The target is the sulfide/dihydroorotate dehydrogenase-like FAD/NAD-binding protein from Candidatus Bathyarchaeota archaeon.

Target sequence: MDNEIVFKETLAPEVKLIKVRAPLIARKAESGQFVILRVNEEGERIPLTLVDWDPDEGTITLVFKEIGATTRLLGTLEVGDVIHDLAGPLGNSAEIKNYGRVCLIGRGVAIAAVYERASKLKQAENHITSIISARTSKLLIFKEEVKAVSDKFYIATDDGSEGFKGYANELLENLLKSGEQFDLVYVVGAATLMRTVAEVTKKYGVTTIANLNALMLDGTGLCGCCRVTVGGQAKFTCVDGPEFDAHLVDFKEFRARIHTYDEEEKLALKIFEERCRCKG

Starting minibinder sequence: HRKRKLSEREVKEFSEVMLHWLEVMIENPKFSEEDKELFRELYEKLYNAKPEEFEEVHRIIYEKIGEVDERTGNPQAMNFYNYLEYIDSILN

All structures and outcomes here are computed rather than measured, so read every effect on binding as a prediction.

## Candidate 1

In binder helix 1, E13 rests on target L222, F14 on L222 and C223, and H20 on F236 and V239, with a hydrogen bond to D240. Does the E13G, F14W, H20L variant enhance binding?

Result: No, predicted binding falls sharply. No reliable pose emerges, so the new contacts are unknown. Leucine cannot make histidine's hydrogen bond and glycine tends to loosen helices, and either may contribute.

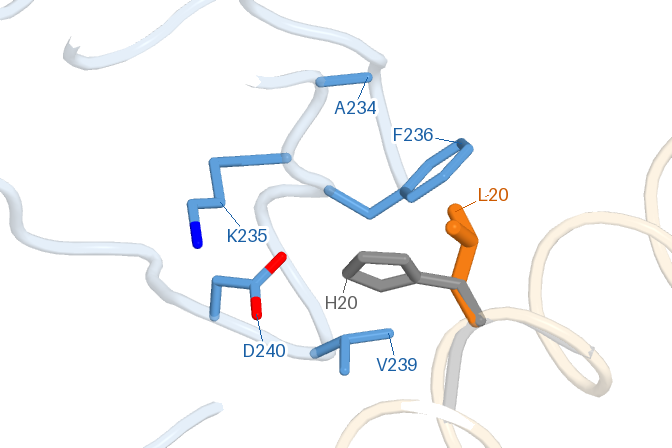
H20L, overlaid on the baseline pose near target F236, V239 and D240, with the old side chain gray, the new one orange and target residues blue. Throughout, dashed lines are the polar contacts of just the one model drawn; the text goes by what most predictions agree on, which may be fewer bonds.

## Candidate 2

In binder helix 4, Y83 touches target L90 and C223, and I90 touches R45. Binder Y86 lies against I36, R45, A87 and C223 and hydrogen-bonds to the L222 backbone. Would Y83T, Y86H and I90P make a stronger or weaker binder?

Result: Weaker, by prediction. The binder cannot be placed with confidence. Smaller side chains plausibly cover less of this mostly nonpolar surface, and proline may distort the helix end.

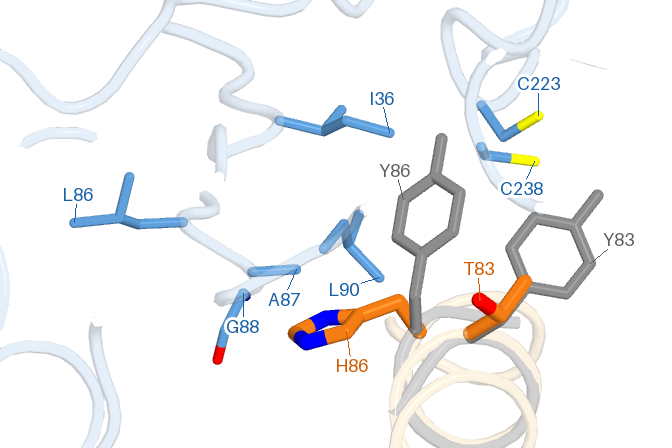
Y86H and Y83T, overlaid on the baseline pose near target I36, A87, L90 and C223.

## Candidate 3

Binder E16 forms a salt bridge with target R227 and touches F236, V17 meets C225 and F236, and Y83 meets L90 and C223. Are E16F, V17Y and Y83F likely to gain or lose affinity?

Result: They are predicted to lose affinity. Binder Y17 adds contact with C223 and a hydrogen bond to the C225 backbone, but F16 keeps only F236 and F83 only C223. Losing the salt bridge and the L90 contact may outweigh the additions.

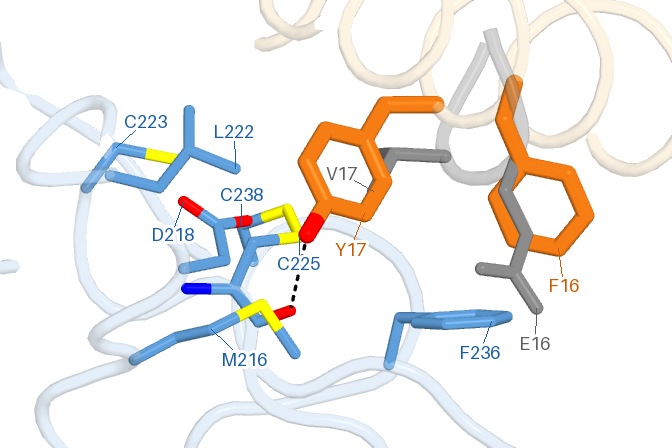
V17Y and E16F beside target C223, C225 and F236.

## Candidate 4

Binder N79, in helix 4, hydrogen-bonds to target N92, while F14 and Y83 together cover L222, C223 and L90. Do F14L, N79H and Y83M undermine what the baseline does well?

Result: Yes, modelled binding suffers. Two aromatic rings and an amide are replaced at once, and without a trustworthy pose the contacts cannot explain the decline.

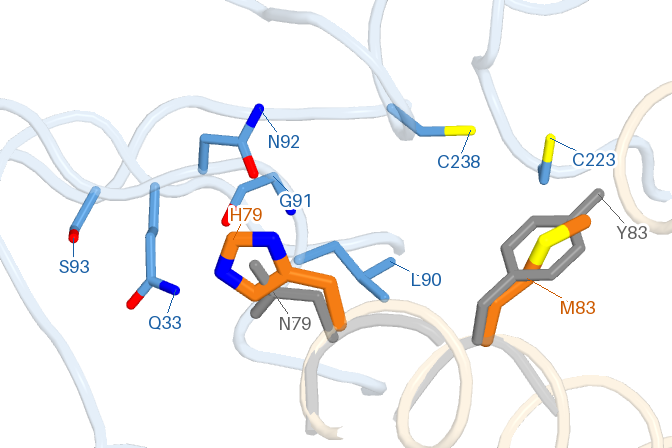
N79H and Y83M, overlaid on the baseline pose near target L90, N92 and C223.

## Candidate 5

Binder R2, in a loop, grazes target H84, and W21, in helix 1, sits against C238 and V239. What do R2Y and W21N do to the strength of the complex?

Result: Nothing notable is predicted, and the starting design remains the baseline. Binder Y2 meets target E41, N21 keeps only V239, and N79 gains hydrogen bonds to the G91 and C238 backbones. These gains may offset the loss of the large ring.

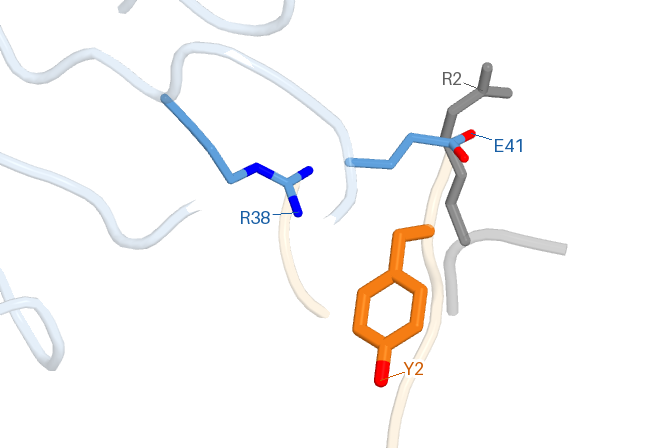
R2Y near target R38 and E41, with the old binder overlaid on the new pose.

## Candidate 6

Binder W21 contacts target C238 and V239, while V24, a turn along the helix, only brushes V239 and D240. Should you expect W21F and V24Q to boost binding?

Result: Yes, a large boost is predicted, and this becomes the baseline. F21 keeps V239, and Q24 remains marginal. Binder N79 now nestles against target G91 and hydrogen-bonds to the G91 and C238 backbones. Candidate 5 gains those bonds without improving, so perhaps phenylalanine both makes room for N79 and preserves nonpolar bulk that asparagine lacks. Q24 may also contribute.

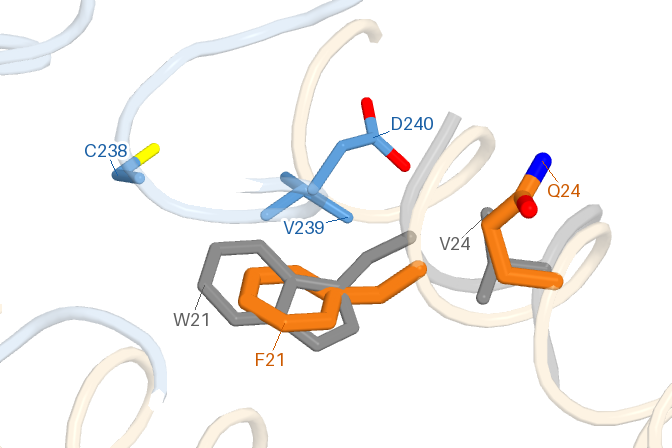
W21F and V24Q beside target C238, V239 and D240.

## Candidate 7

Binder F14 lies on target L222 and C223, while loop residues R2 and N74 make no lasting contact. Does the R2K, F14W, N74G variant enhance binding?

Result: No, it greatly reduces computed binding. K2 and G74 stay clear of the target, and W14 only skims C223. Binder E10, Y86 and I90 all lose their interactions with target L222, suggesting that tryptophan fits poorly here.

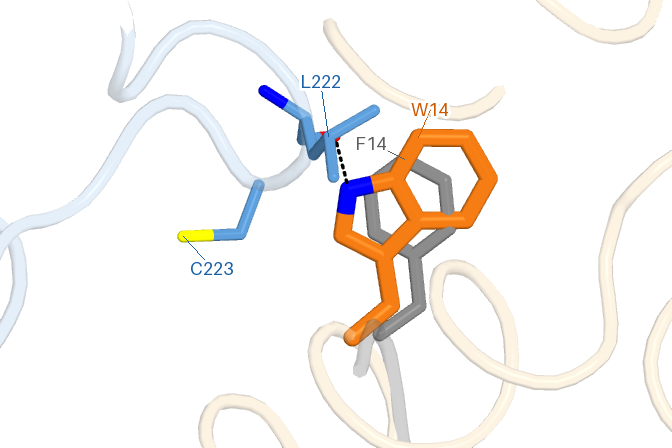
F14W beside target L222 and C223.

## Candidate 8

Binder K12 has no steady partner, E13 grazes target C223, and E85, in helix 4, forms a salt bridge with K28. Would K12R, E13P and E85G give a stronger or weaker binder?

Result: A weaker one is predicted. R12 stays unengaged, P13 meets target D218 and C223, and binder Y83 gains C238, but G85 loses the salt bridge. That loss, along with proline and glycine inside helices, may explain the drop.

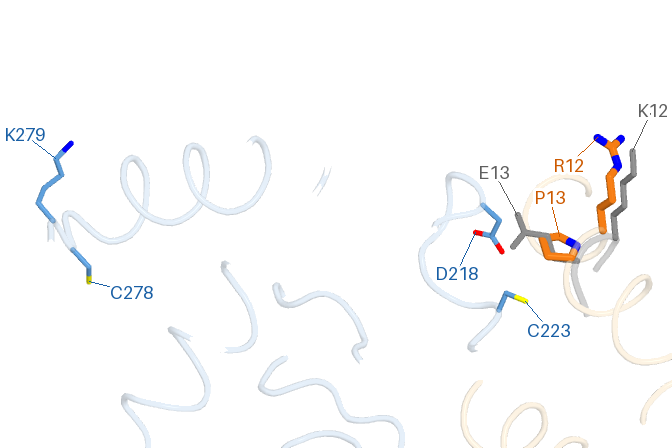
E13P and K12R with target D218, C223, C278 and K279.

## Candidate 9

Along binder helix 1, R9 has no stable contact, E13 brushes target C223, and E16 pairs with R227. Is affinity likely to rise or fall with R9I, E13D and E16R?

Result: It is expected to fall. I9 finds no partner, and D13 only skims T220 and C223. R16 rests on F236 and binder Y83 gains C238, but the salt bridge is gone. Reversing the charge that pairs with target R227 is a plausible cost.

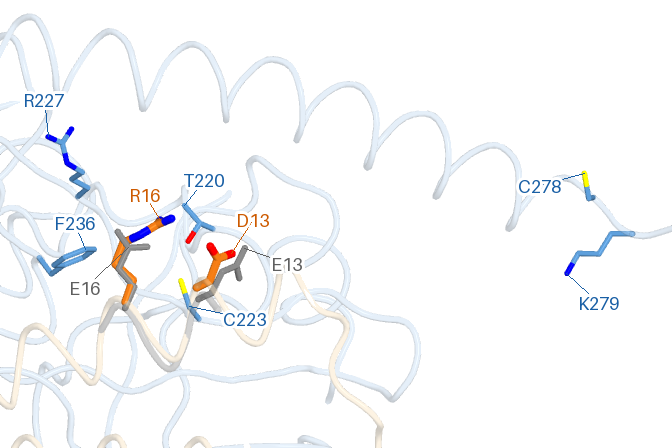
E16R and E13D near target T220, C223, R227 and F236.

## Candidate 10

Binder E16 pairs with target R227, and F21 touches V239. Do E16D and F21W undermine the baseline's strengths?

Result: Yes, predicted binding declines. D16 keeps the salt bridge and W21 reaches C238 as well as V239, yet binder N79 loses its packing against G91 and its bond to the C238 backbone. This fits the idea that tryptophan keeps N79 from settling, though the shorter D16 may share the blame.

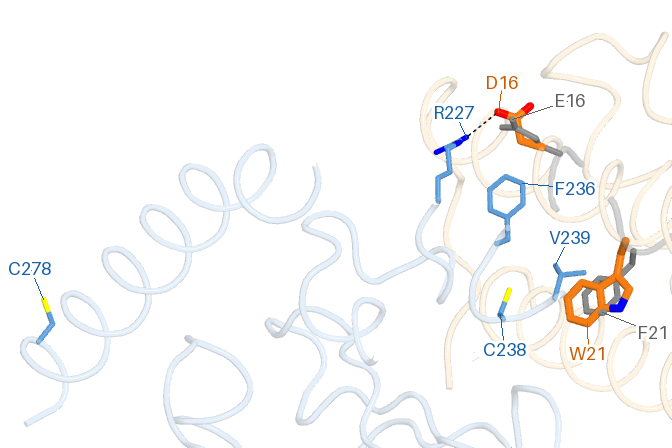
F21W and E16D beside target R227, F236, C238 and V239.

## Candidate 11

In helix 4, binder N82 hydrogen-bonds to target K28, and E85 forms a salt bridge with the same lysine. What do N82S and E85T do to the strength of the complex?

Result: They weaken the modelled complex considerably. S82 bonds to the P89 backbone and touches L90, and binder Y83 gains C238, but T85 has no steady partner. Binder E10 and F14 also leave L222, and N79 loses its bond to N92. Releasing target K28 may unsettle both helices.

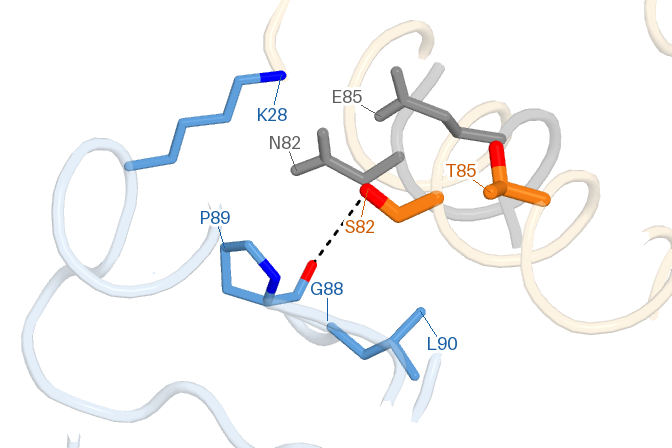
N82S and E85T near target K28, P89 and L90.

## Candidate 12

Binder R2 is unengaged, and F14 covers target L222 and C223. Binder Y86 lies on I36, R45 and A87 and bonds to the L222 backbone. Should you expect a boost from R2K, F14D and Y86I?

Result: Yes, a boost is predicted, and all three changes enter the baseline. The pose shifts: D14 forms a salt bridge with target R45, I86 retains I36, R45 and A87, and K2 grazes E41. Binder R9 also pairs with E264.

There are costs. Binder R4 and E10 approach like charges at target R38 and E44, while N79, N82 and Y83 lose their links to N92, K28 and L90, respectively. The new salt bridges may more than compensate, though no single change can be credited.

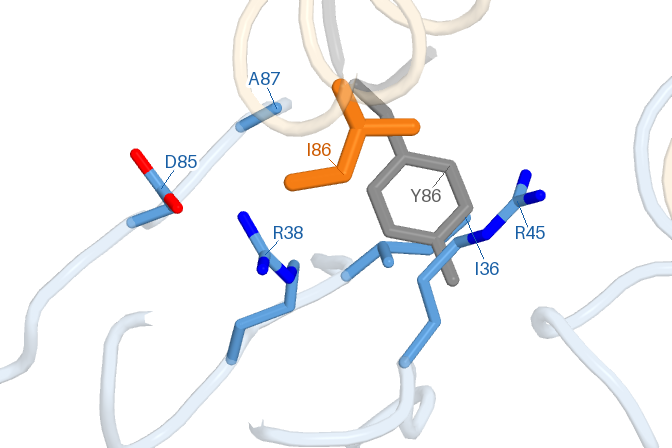
Y86I among target I36, R45 and A87, with the old binder overlaid on the new pose.

## Candidate 13

Binder E13 now touches target L222 and hydrogen-bonds to Y261, E16 pairs with R227, and M78, in helix 4, rests on K28 and P89. Does the E13L, E16D, M78R variant enhance binding?

Result: No, it reduces predicted binding. D16 keeps the salt bridge, but L13 merely brushes C223 and C225, and R78 brings positive charge close to target K28. Binder Q24, I86 and S89 also shed contacts. Repulsion and the missing Y261 bond are likely contributors.

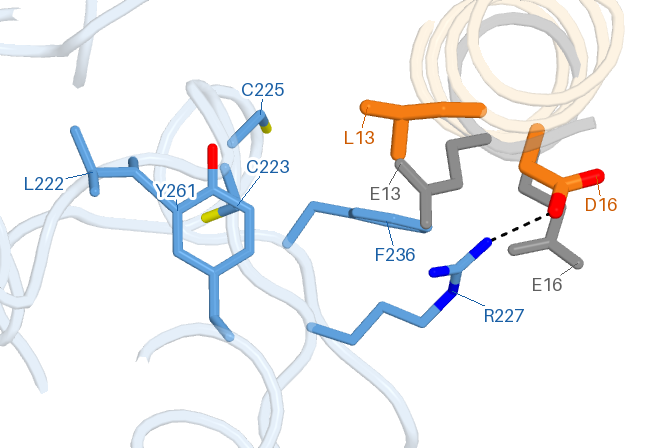
E13L and E16D near target L222, C223, R227 and Y261.

## Candidate 14

Binder loop residue L6 grazes target R45, while D14 and E16 form salt bridges with R45 and R227. Would you call the L6D, D14W, E16I variant stronger or weaker?

Result: Much weaker, as modelled. The binder moves, leaving D6 and W14 without steady contacts and I16 against F236. Binder R9 and E10 lose their salt bridges too, suggesting that this interface relies heavily on charge pairing.

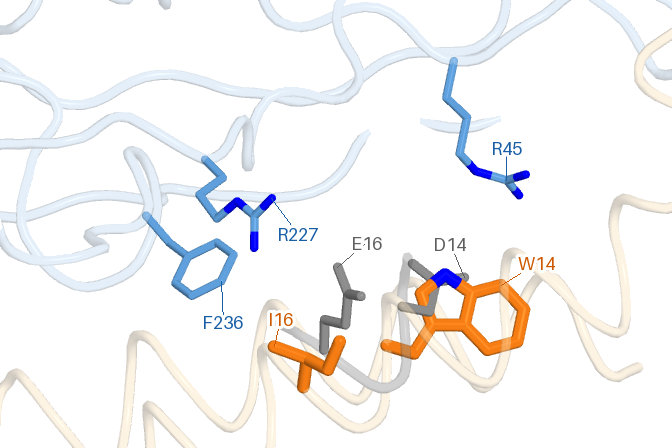
E16I and D14W with target R45, R227 and F236.

## Candidate 15

Binder N82 hydrogen-bonds to the backbones of target G88 and P89 and lies against G88 and L90, while Y83 touches C238. Are N82Q and Y83R likely to gain or lose affinity?

Result: A large loss is predicted. Q82 keeps the packing and the G88 bond but misses P89. R83 bonds to the C223 backbone but sits near the positive R45. Binder N79 loses its C238 bond, and S89 its packing against target D85. An overlong amide and charge repulsion may both hurt.

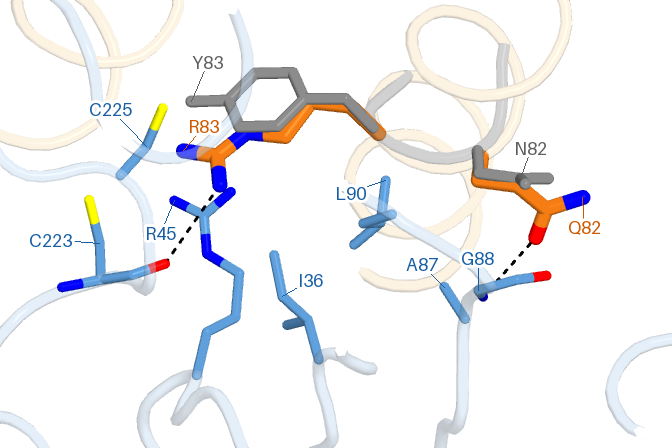
Y83R and N82Q near target R45, G88, L90 and C223.

## Candidate 16

Binder F21 now covers target C238 and V239, and M78 rests on K28 and P89. Do F21V and M78F undermine what the baseline does well?

Result: Yes, computed binding drops steeply. V21 retains only V239, and F78 hardly reaches K28. Binder V17 and I86 gain contacts and Q24 bonds to D240, but H20 and Q24 slip off V239, and E13 off L222. Valine may be too small, and phenylalanine less adaptable than methionine.

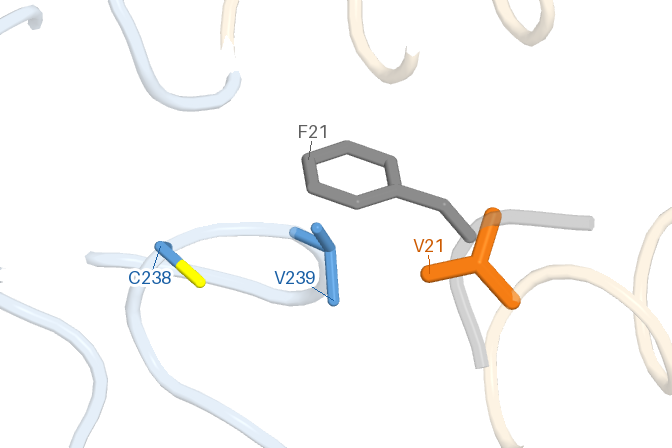
F21V beside target C238 and V239.

## Candidate 17

Binder loop residue R4 sits near the like-charged target R38. Neither Y47, in helix 2, nor E85 has a steady target contact in this pose. What do R4M, Y47K and E85S do to the strength of the complex?

Result: They are predicted to strengthen it, and this becomes the baseline. M4 rests on target E42, S85 brushes A87, and K47 stays unengaged, while binder E13 loses L222. Relief of repulsion is a plausible reason, though R4M is not tested alone. Unlike in candidates 8 and 11, binder E85 has no salt bridge to give up.

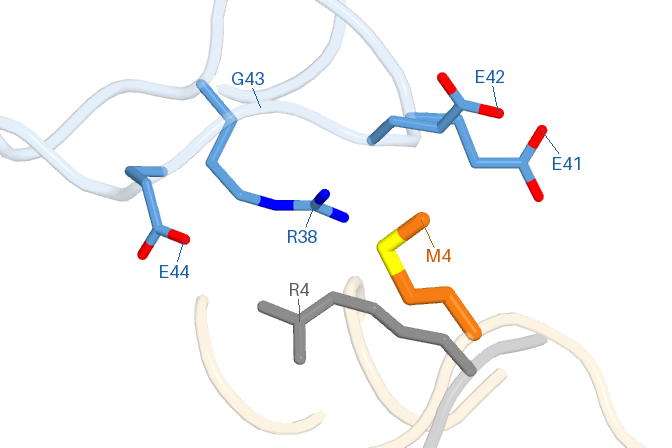
R4M near target R38, E41 and E42.

## What the predictions favor

The best design overall is candidate 17, which carries R2K, R4M, F14D, W21F, V24Q, Y47K, E85S and Y86I. It is predicted to bind far better than the start, with a confidently modelled interface.

Final sequence: HKKMKLSEREVKEDSEVMLHFLEQMIENPKFSEEDKELFRELYEKLKNAKPEEFEEVHRIIYEKIGEVDERTGNPQAMNFYNYLSIIDSILN

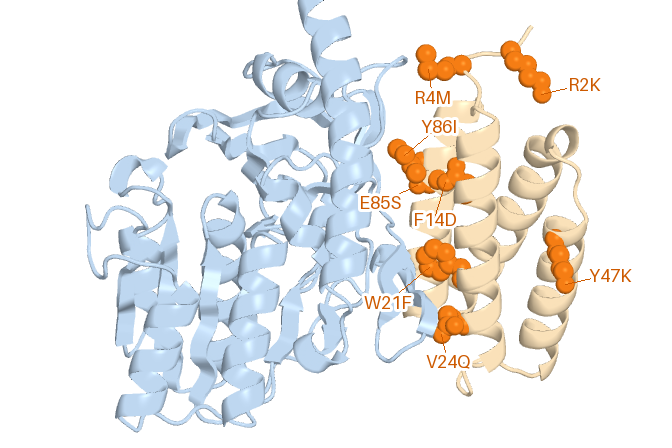
The final complex, with the target pale blue, the binder pale orange and side chains that differ from the start as orange spheres.

Because the changes come in groups, preferences at single positions are inferences. On binder helix 1, the predictions favor acidic residues at 10 and 14 facing target R45, and a compact valine at 17 against C225 and F236. Histidine at 20 bonds to D240, and phenylalanine at 21 covers C238 and V239, with Q24 alongside.

On binder helix 4, they favor asparagines at 79 and 82, whose short amides bond to the target backbone at G88, P89, G91 and C238. Around them, binder M78 rests on K28, Y83 on C238, I86 on I36 and A87, and I90 on R38 and R45, while S89 bonds to target D85.

The predictions disfavor positive charge at binder positions 4, 78 and 83, near target R38, K28 and R45, respectively. They also argue against tryptophan at 14 or 21, valine at 21, glycine or proline within the contacting helices, and the replacements tried for binder E13, E16 and Y83.